# Side-chain changes in a minibinder against a glycosyl transferase

A phenylalanine on a loop of the target, a glycosyl transferase family 1 domain-containing protein, offers its aromatic ring to all three helices of a 68-residue minibinder. Around it lie further loops and helices bearing leucines and glutamates.

Target sequence: MLEDLSSKDFADESDYMLAVGPLIPLKNVDGMIQAASKVPSARLVVVGDGQEKIRLEEQAETLGVPLNIKGNSHSEEELAQLYSQCKLLIHLSLYEPFGLTPVEAGLFGKPSIVTNHGGPPEIVVDGETGFIVAPRDYSSIARRMKELLSNPELRHEMGRKARKRVLENFTLERSAKRLLAEVQG

Starting binder sequence: MTLEELKELFFKLYKENKDKSIQQYIDAGFSEKEAKEAYEYTIREAESMPNPDKMLIMTLFLIKRLKQ

This is the structural model for those sequences.
């Protein structure tokens, strides 16, 4: 479904970083805001809801970080538009056994800055399709945000590599083959 | 495998290993309340998952974690 939409011609890239997930402390959106406060051009859009919403909005206001929390009610086409128009995806969970949003971002040709924990490091190739960071290393996170936001050539090249990797490694056909191997071997 | 078959496999494995999953969050420094919330969030995410590719990847990651 999102894979089909990733080939459609959506509106031009906009001026924000995207995060998708629940607003709970584990997802470390407050860490994203903290790092973004060191990057004058940074804007953050979050698709999600949860207990941290008001606190995150207050933090962003205090630190002068543009933040837009869009909630959970989105059609697949609305979500595809958000992926298509973002400059990059941020996924900085403190503990993340799954973490599939980098697959979705890759389908839309977007690089990701991801936690060094769990699933995301299996999806992202550090320095090629995005960056793998320690989720509480705010200066490193800010440096990677700044690098990707200020360099469209690098960002688009990494995004293109991200799409290639996802299409080659994380499609239904490839994943079914790997599941069969894991069950048998 | 159909989306429904993948969900059945995921839920079977994930629910059979509920205590392990919750304990892993606790070992990482999260409260029992936070760990239970994270577990339930994953259940809801899988229940509402419309995309068989993503459901398959979730199931692969789960199996890989259970083998560790």

That phenylalanine is the target's Phe98. The binder's third helix supplies most of the starting interface, while its first helix and the following loop reach target Tyr95. Each mutant is made from, and compared with, the best design so far, called the baseline. All structures and shifts in binding come from computation, not experiment.

## Isoleucine in place of Leu60

The first mutant has isoleucine in place of Leu60, a third-helix residue that rests against the target's Ser175 and Arg178. Its predicted engagement with the target intensifies, and it becomes the baseline.

Ile60 keeps those neighbours and adds target Leu179, while binder Asn51 and Pro52 now meet target Met1. Moving the side chain's branch closer to the backbone probably gives a closer fit to this target helix without sacrificing hydrophobic character.

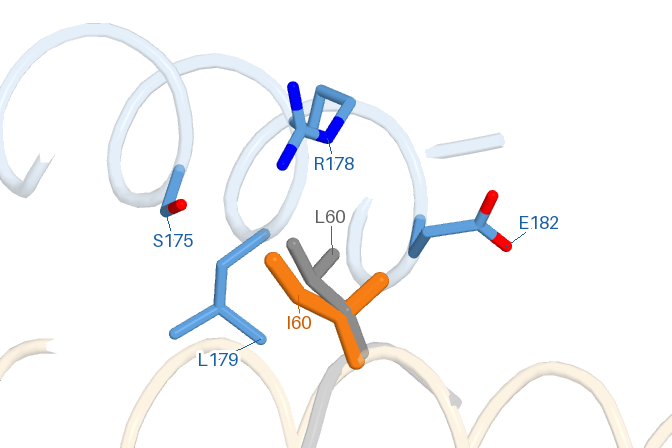
Isoleucine (orange) in place of binder Leu60 (gray), with target Ser175, Arg178, Leu179 and Glu182 in blue. Each close-up shows one of several predicted models, with close polar atoms joined by dashes; the text follows the consensus of the predictions, so the two can differ.

## Histidine in place of Asn51

Binder Asn51 sits in the loop before the third helix, touching target Met1. Binding is evaluated for histidine in its place, a change predicted to help, and the histidine is carried forward.

His51 lies against target Glu76 instead, and binder Asp53 is no longer close to the like charge of target Glu3. An imidazole ring is a suitable partner for a carboxylate, so both the new pairing and the eased repulsion may contribute.

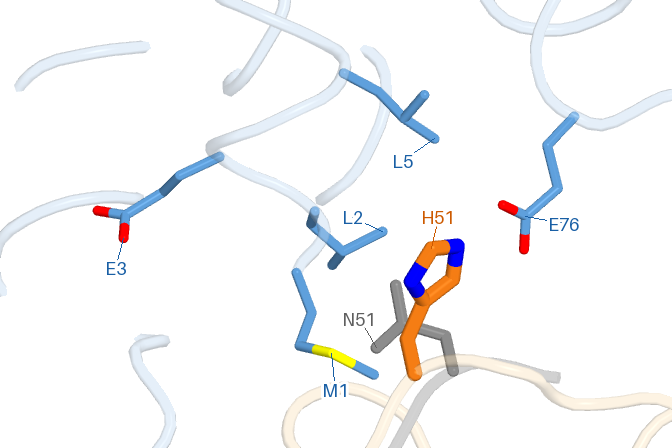
Histidine in place of binder Asn51, with target Met1, Leu2, Glu3, Leu5 and Glu76.

## Tyrosine in place of Leu56, arginine in place of Phe61

This mutant puts tyrosine in place of Leu56 and arginine in place of Phe61, both on the third helix. Leu56 touches target Leu172, Ser175, Ala176 and Leu179, and Phe61 nestles among target Phe98, Leu100, Gly119, Glu122 and Ile123. The mutant shows poorer predicted binding and is set aside.

Tyr56 keeps the leucine's partners. Arg61 hydrogen-bonds to the target backbone at Phe98 and Gly119 and forms a salt bridge with Glu122, but leaves Leu100. Meanwhile binder Lys64 loses its own bridge to Glu122, and binder Arg65 loses its hold on target Pro97 and Gly118. The new arginine may compete with its neighbours while filling a largely nonpolar pocket less well, although this mutant alone cannot separate the changes.

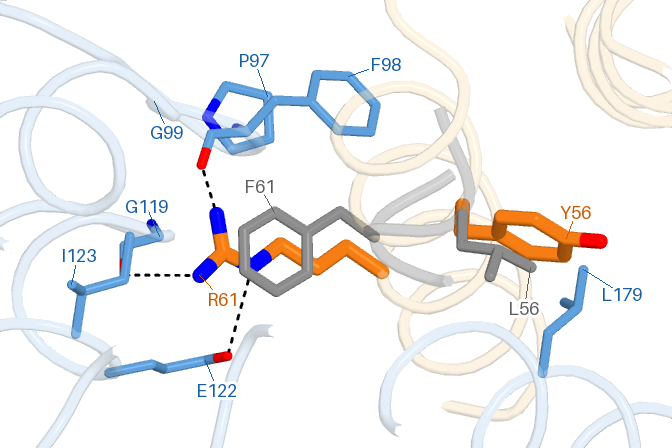
Arginine in place of binder Phe61 and tyrosine in place of Leu56, with target residues including Phe98, Gly119, Glu122 and Leu179.

## Glycine in place of Lys33

Here glycine stands in place of Lys33, a second-helix residue with no lasting target contact. Modelled engagement remains about steady, and the baseline keeps its lysine.

Gly33 makes no lasting contact either. Glycine often destabilizes helices, but no such cost is evident in this comparison.

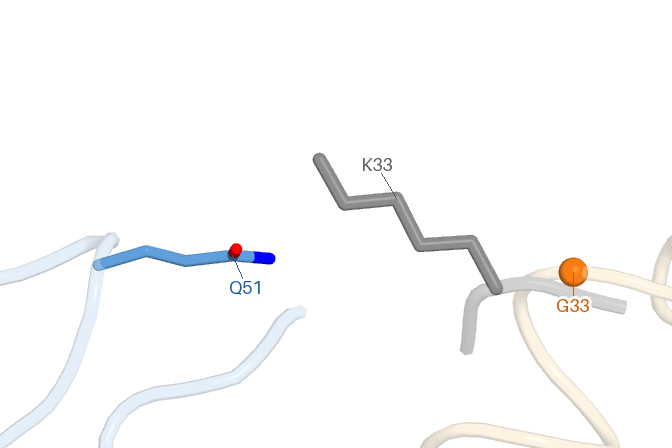
Glycine in place of binder Lys33, with target Gln51.

## Valine in place of Phe30, glutamine in place of Glu37

Binder Phe30, in the loop after the first helix, touches target Leu26, Leu94 and Tyr95, while Glu37 on the second helix grazes target Gln51. Binding is evaluated for valine in place of Phe30 with glutamine in place of Glu37. The pair is predicted to help, and both join the baseline.

Val30 retains only Leu26, and Gln37 still just brushes Gln51. Elsewhere, binder Gln24 gains target Tyr95 and binder Glu34 gains target Pro25. A smaller loop residue may let the flanking helices settle closer, though removing the charge at position 37 could also matter.

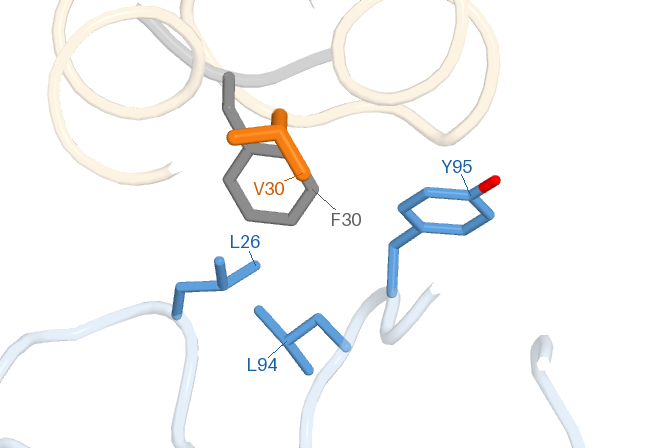
Valine in place of binder Phe30, with target Leu26, Leu94 and Tyr95.

## Phenylalanine in place of Tyr25, tyrosine in place of Ile57

The changes are phenylalanine in place of Tyr25 on the first helix and tyrosine in place of Ile57 on the third. Tyr25 contacts target Leu26, Tyr95 and Pro97, and Ile57 contacts target Leu100 and Phe170. The mutant shows far poorer computed binding, so neither change is kept.

Phe25 loses Leu26. Tyr57 touches target Leu100 and Ser175 and hydrogen-bonds to the backbone of Phe170, yet binder Asp53, Ile60 and Arg65 all give up interactions. A bulky ring may displace the third helix, and the missing hydroxyl at position 25 may add to the cost.

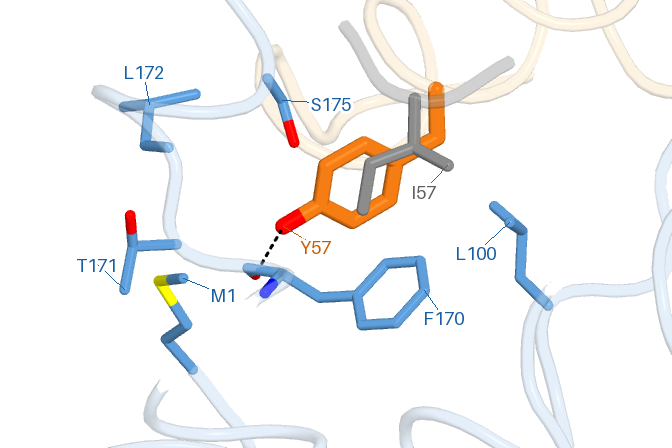
Tyrosine in place of binder Ile57, with target residues including Leu100, Phe170, Leu172 and Ser175.

## Tryptophan in place of Tyr25, histidine in place of Ile57

The same binder positions now take tryptophan in place of Tyr25, beside target Leu26, Tyr95 and Pro97, and histidine in place of Ile57, beside target Leu100 and Phe170. Predicted engagement fades sharply, and the baseline stands.

Both new residues keep those neighbours, and His57 adds hydrogen bonds to target Ser175 and the Phe170 backbone. However, binder Glu34, Asp53 and Lys54 part from target Pro25, Leu172 and Leu100 respectively, and Asp53 again approaches target Glu3. A polar ring at position 57 may fit poorly despite its hydrogen bonds, or position 25 may need tyrosine in particular.

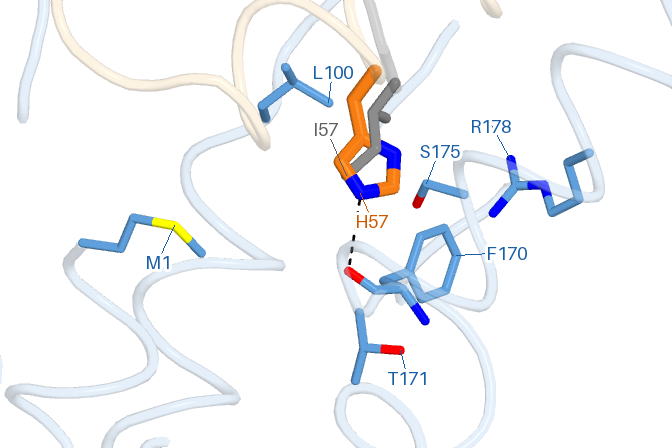
Histidine in place of binder Ile57, with target residues including Leu100, Phe170 and Ser175.

## Valine in place of Pro52, tryptophan in place of Phe61

Binder Pro52 begins the third helix and scarcely reaches target Leu172, while Phe61 fills the pocket between target Phe98 and Ile123. Binding is evaluated for valine in place of Pro52 with tryptophan in place of Phe61. The combination is predicted to hurt greatly and is discarded.

Val52 now rests on Leu172, and Trp61 keeps the pocket contacts while adding a hydrogen bond to target Glu122. Binder Gln24 loses target Tyr95, which hardly explains so large a decline. The indole may crowd the pocket, or the proline may be needed to start the helix cleanly.

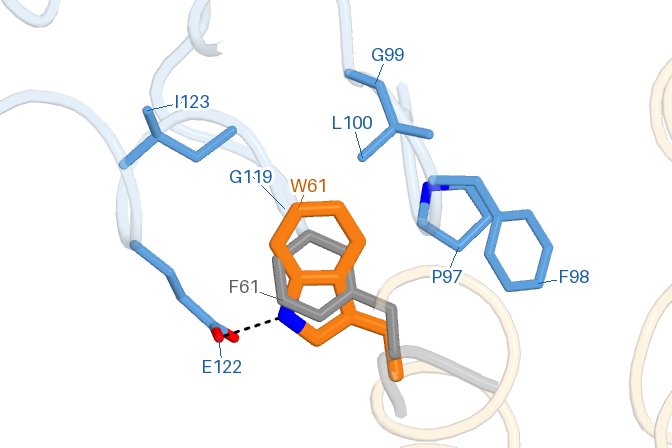
Tryptophan in place of binder Phe61, with target residues including Phe98, Leu100, Glu122 and Ile123.

## Aspartate in place of Glu34, leucine in place of Ile63

This mutant has aspartate in place of Glu34, which touches target Pro25 from the second helix, and leucine in place of Ile63, which touches target Glu182 from the third. It shows better predicted binding and becomes the baseline.

Each new residue keeps the same partner, so the contacts do not explain the gain. Both changes preserve chemistry while altering shape, and either could refine the fit.

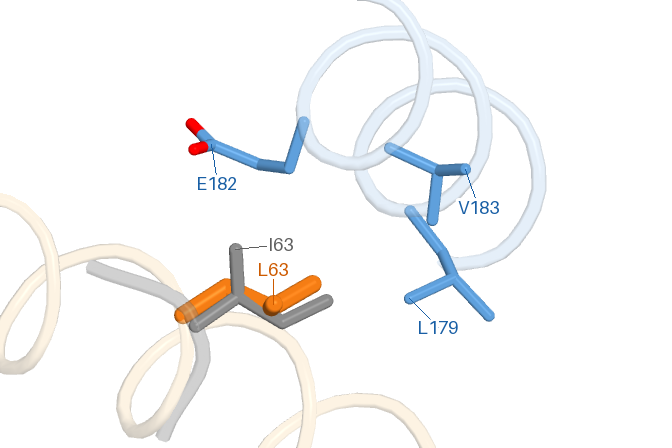
Leucine in place of binder Ile63, with target Leu179, Glu182 and Val183.

## Serine in place of Asp53

Early in the third helix, serine goes in place of Asp53, which lies against target Met1 and Leu172. Computed engagement fades, so the aspartate stays.

Ser53 keeps Leu172 but loses Met1, and binder His51 separates from target Glu76. Contacts also shift around binder Tyr14, Ile57 and Phe61, with some gains. Aspartate often stabilizes the first turn of a helix, and here it may help position the adjoining histidine loop.

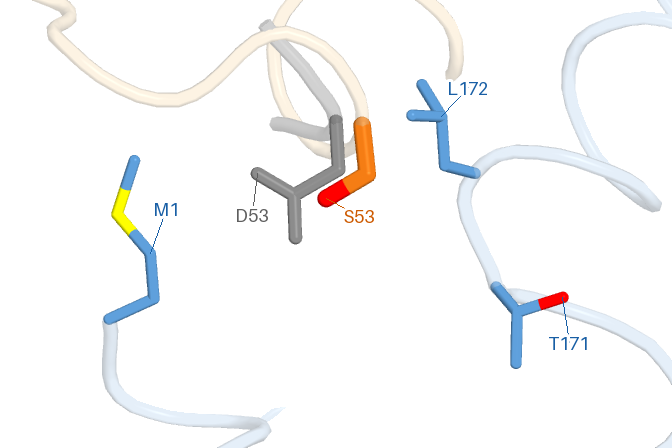
Serine in place of binder Asp53, with target Met1, Thr171 and Leu172.

## Valine in place of Ala28, serine in place of Lys54

Ala28 on the binder's first helix touches target Tyr95. Lys54 on the third lies along target Leu2 and Leu100 and forms a salt bridge with Glu104. Binding is evaluated for valine in place of Ala28 with serine in place of Lys54, a pair predicted neither to help nor to hurt appreciably. The baseline is retained.

Val28 adds target His117, whereas Ser54 keeps only Leu100, and binder Leu63 loses target Glu182. Either the salt bridge contributes little or the valine offsets its loss.

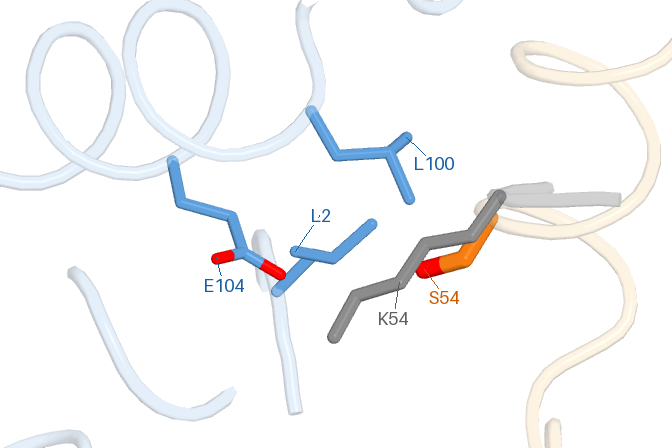
Serine in place of binder Lys54, with target Leu2, Leu100 and Glu104.

## Tyrosine in place of Leu56, isoleucine in place of Met58

On the third helix, tyrosine in place of Leu56 is now paired with isoleucine in place of Met58. In this baseline Leu56 meets target Ser175, Ala176 and Leu179, and Met58 meets target Phe98 and Leu100. The mutant shows essentially unchanged predicted binding and is not adopted.

Tyr56 adds target Leu172, and Ile58 keeps the methionine's partners. Both sites seem to accept another largely hydrophobic side chain, unless opposing effects cancel.

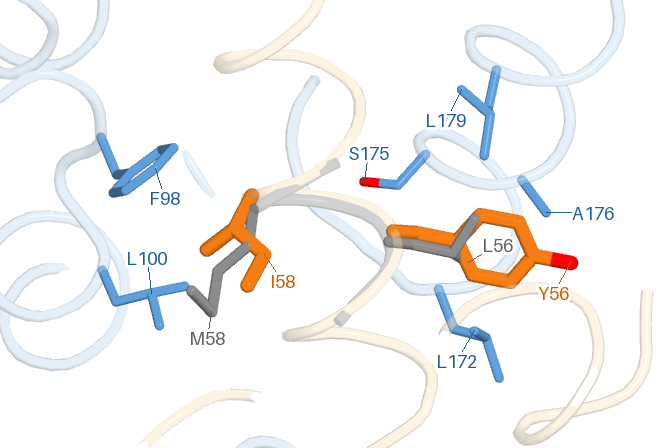
Tyrosine in place of binder Leu56 and isoleucine in place of Met58, with target Phe98, Leu100, Leu172, Ser175, Ala176 and Leu179.

## Tyrosine in place of Leu56

This mutant carries only tyrosine in place of Leu56, opposite target Ser175, Ala176 and Leu179. Its engagement is expected to remain about steady, and the baseline keeps leucine.

The ring again adds target Leu172 without evident benefit. This tolerance suggests that Ile58 is also roughly neutral, and it points to Arg61 as the likely liability in the earlier pairing, although that mutant has a different baseline.

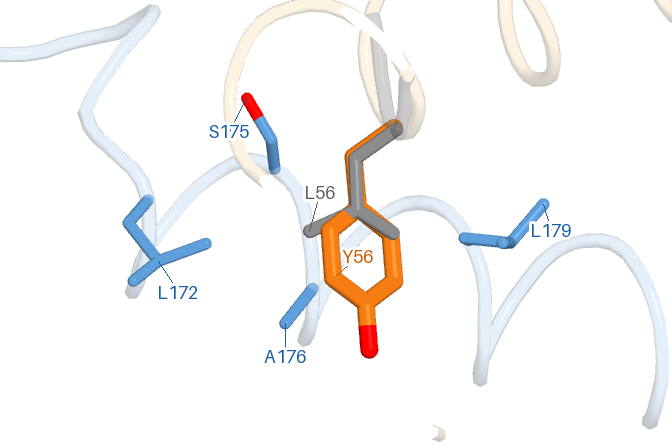
Tyrosine in place of binder Leu56, with target Leu172, Ser175, Ala176 and Leu179.

## Glutamate in place of Lys54, tyrosine in place of Phe61

Binder Lys54 pairs with target Glu104, and binder Phe61 now touches target Phe98, Gly119, Glu122, Ile123 and Phe170. Binding is evaluated for glutamate in place of Lys54 with tyrosine in place of Phe61. Together they are predicted to hurt, and both are dropped.

Glu54 loses target Leu2 and faces Glu104 with a like charge. Tyr61 gains target Leu100 but loses Ile123 and Phe170. Repulsion may cost more than simply removing a salt bridge, and a hydroxyl may suit the pocket poorly, but their shares cannot be separated.

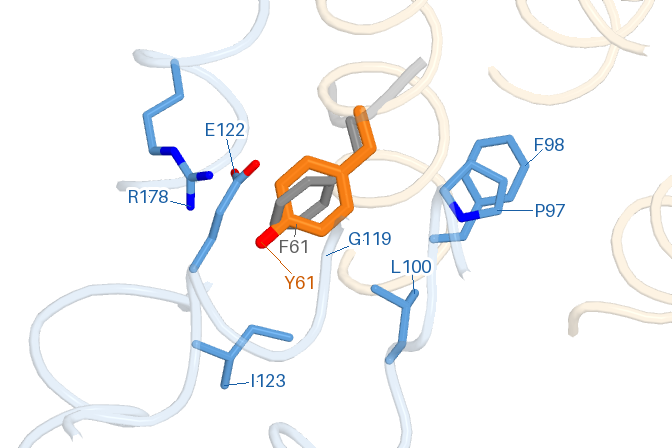
Tyrosine in place of binder Phe61, with target residues including Phe98, Leu100, Gly119, Glu122 and Ile123.

## Valine in place of Thr59

Valine in place of Thr59 exchanges a hydroxyl for a methyl group at a third-helix position that only skims target Leu179. The mutant shows about the same modelled binding, and threonine is retained.

Val59 remains just as peripheral, which probably accounts for the result. Binder Lys64 gains contact with target Glu182, to no clear effect.

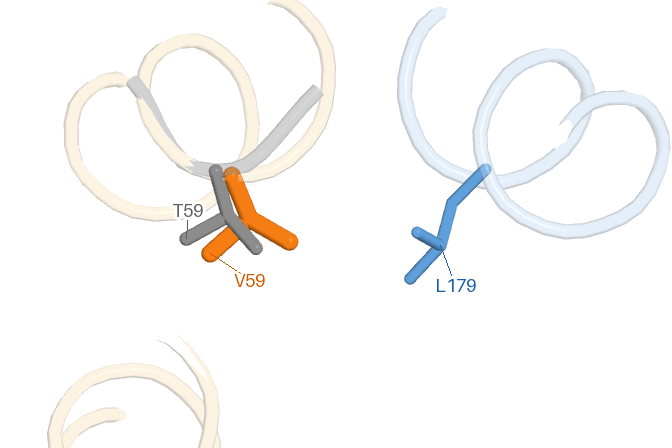
Valine in place of binder Thr59, with target Leu179.

## The resulting design

The best design overall is the baseline established by Asp34 and Leu63, which also carries Val30, Gln37, His51 and Ile60. It is predicted to bind far better than the starting design, and its interface is modelled with confidence.

Final binder sequence: MTLEELKELFFKLYKENKDKSIQQYIDAGVSEKDAKQAYEYTIREAESMPHPDKMLIMTIFLLKRLKQ

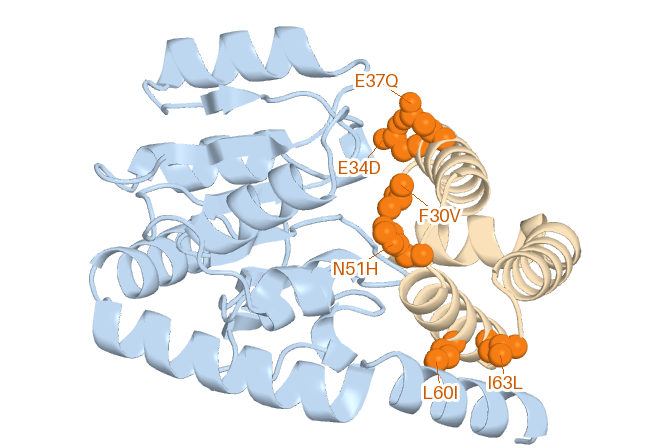
The whole final complex, with the target pale blue, the binder pale orange and side chains that differ from the start as orange spheres.

## What this target wants from a binder

The predictions favor a third helix with a closely fitted nonpolar face: phenylalanine at binder position 61 between target Phe98 and Ile123, isoleucine at 57 against target Leu100, and isoleucine at 60 reaching target Leu179. Position 56 accepts leucine or tyrosine, and 58 methionine or isoleucine.

Around this face, the favored design answers the target's glutamates. Binder Lys64 and Arg65 pair with Glu122, Lys67 with Glu182, and the possibly replaceable Lys54 with Glu104. Binder His51 hydrogen-bonds to target Glu76, and aspartate is preferred to serine at 53. Binder Tyr25 and Val30 cover target Leu26, Asp34 meets target Pro25, and Gln37 hydrogen-bonds to target Gln51. Val30 with Gln37, and Asp34 with Leu63, are supported only as pairs.

The predictions discourage larger or more polar residues at binder position 61, polar rings at 57 combined with replacement of Tyr25, and a negative charge facing target Glu104, though each warning rests on paired changes. Above all, they favor preserving the nonpolar fit of the third helix over adding hydrogen bonds within it.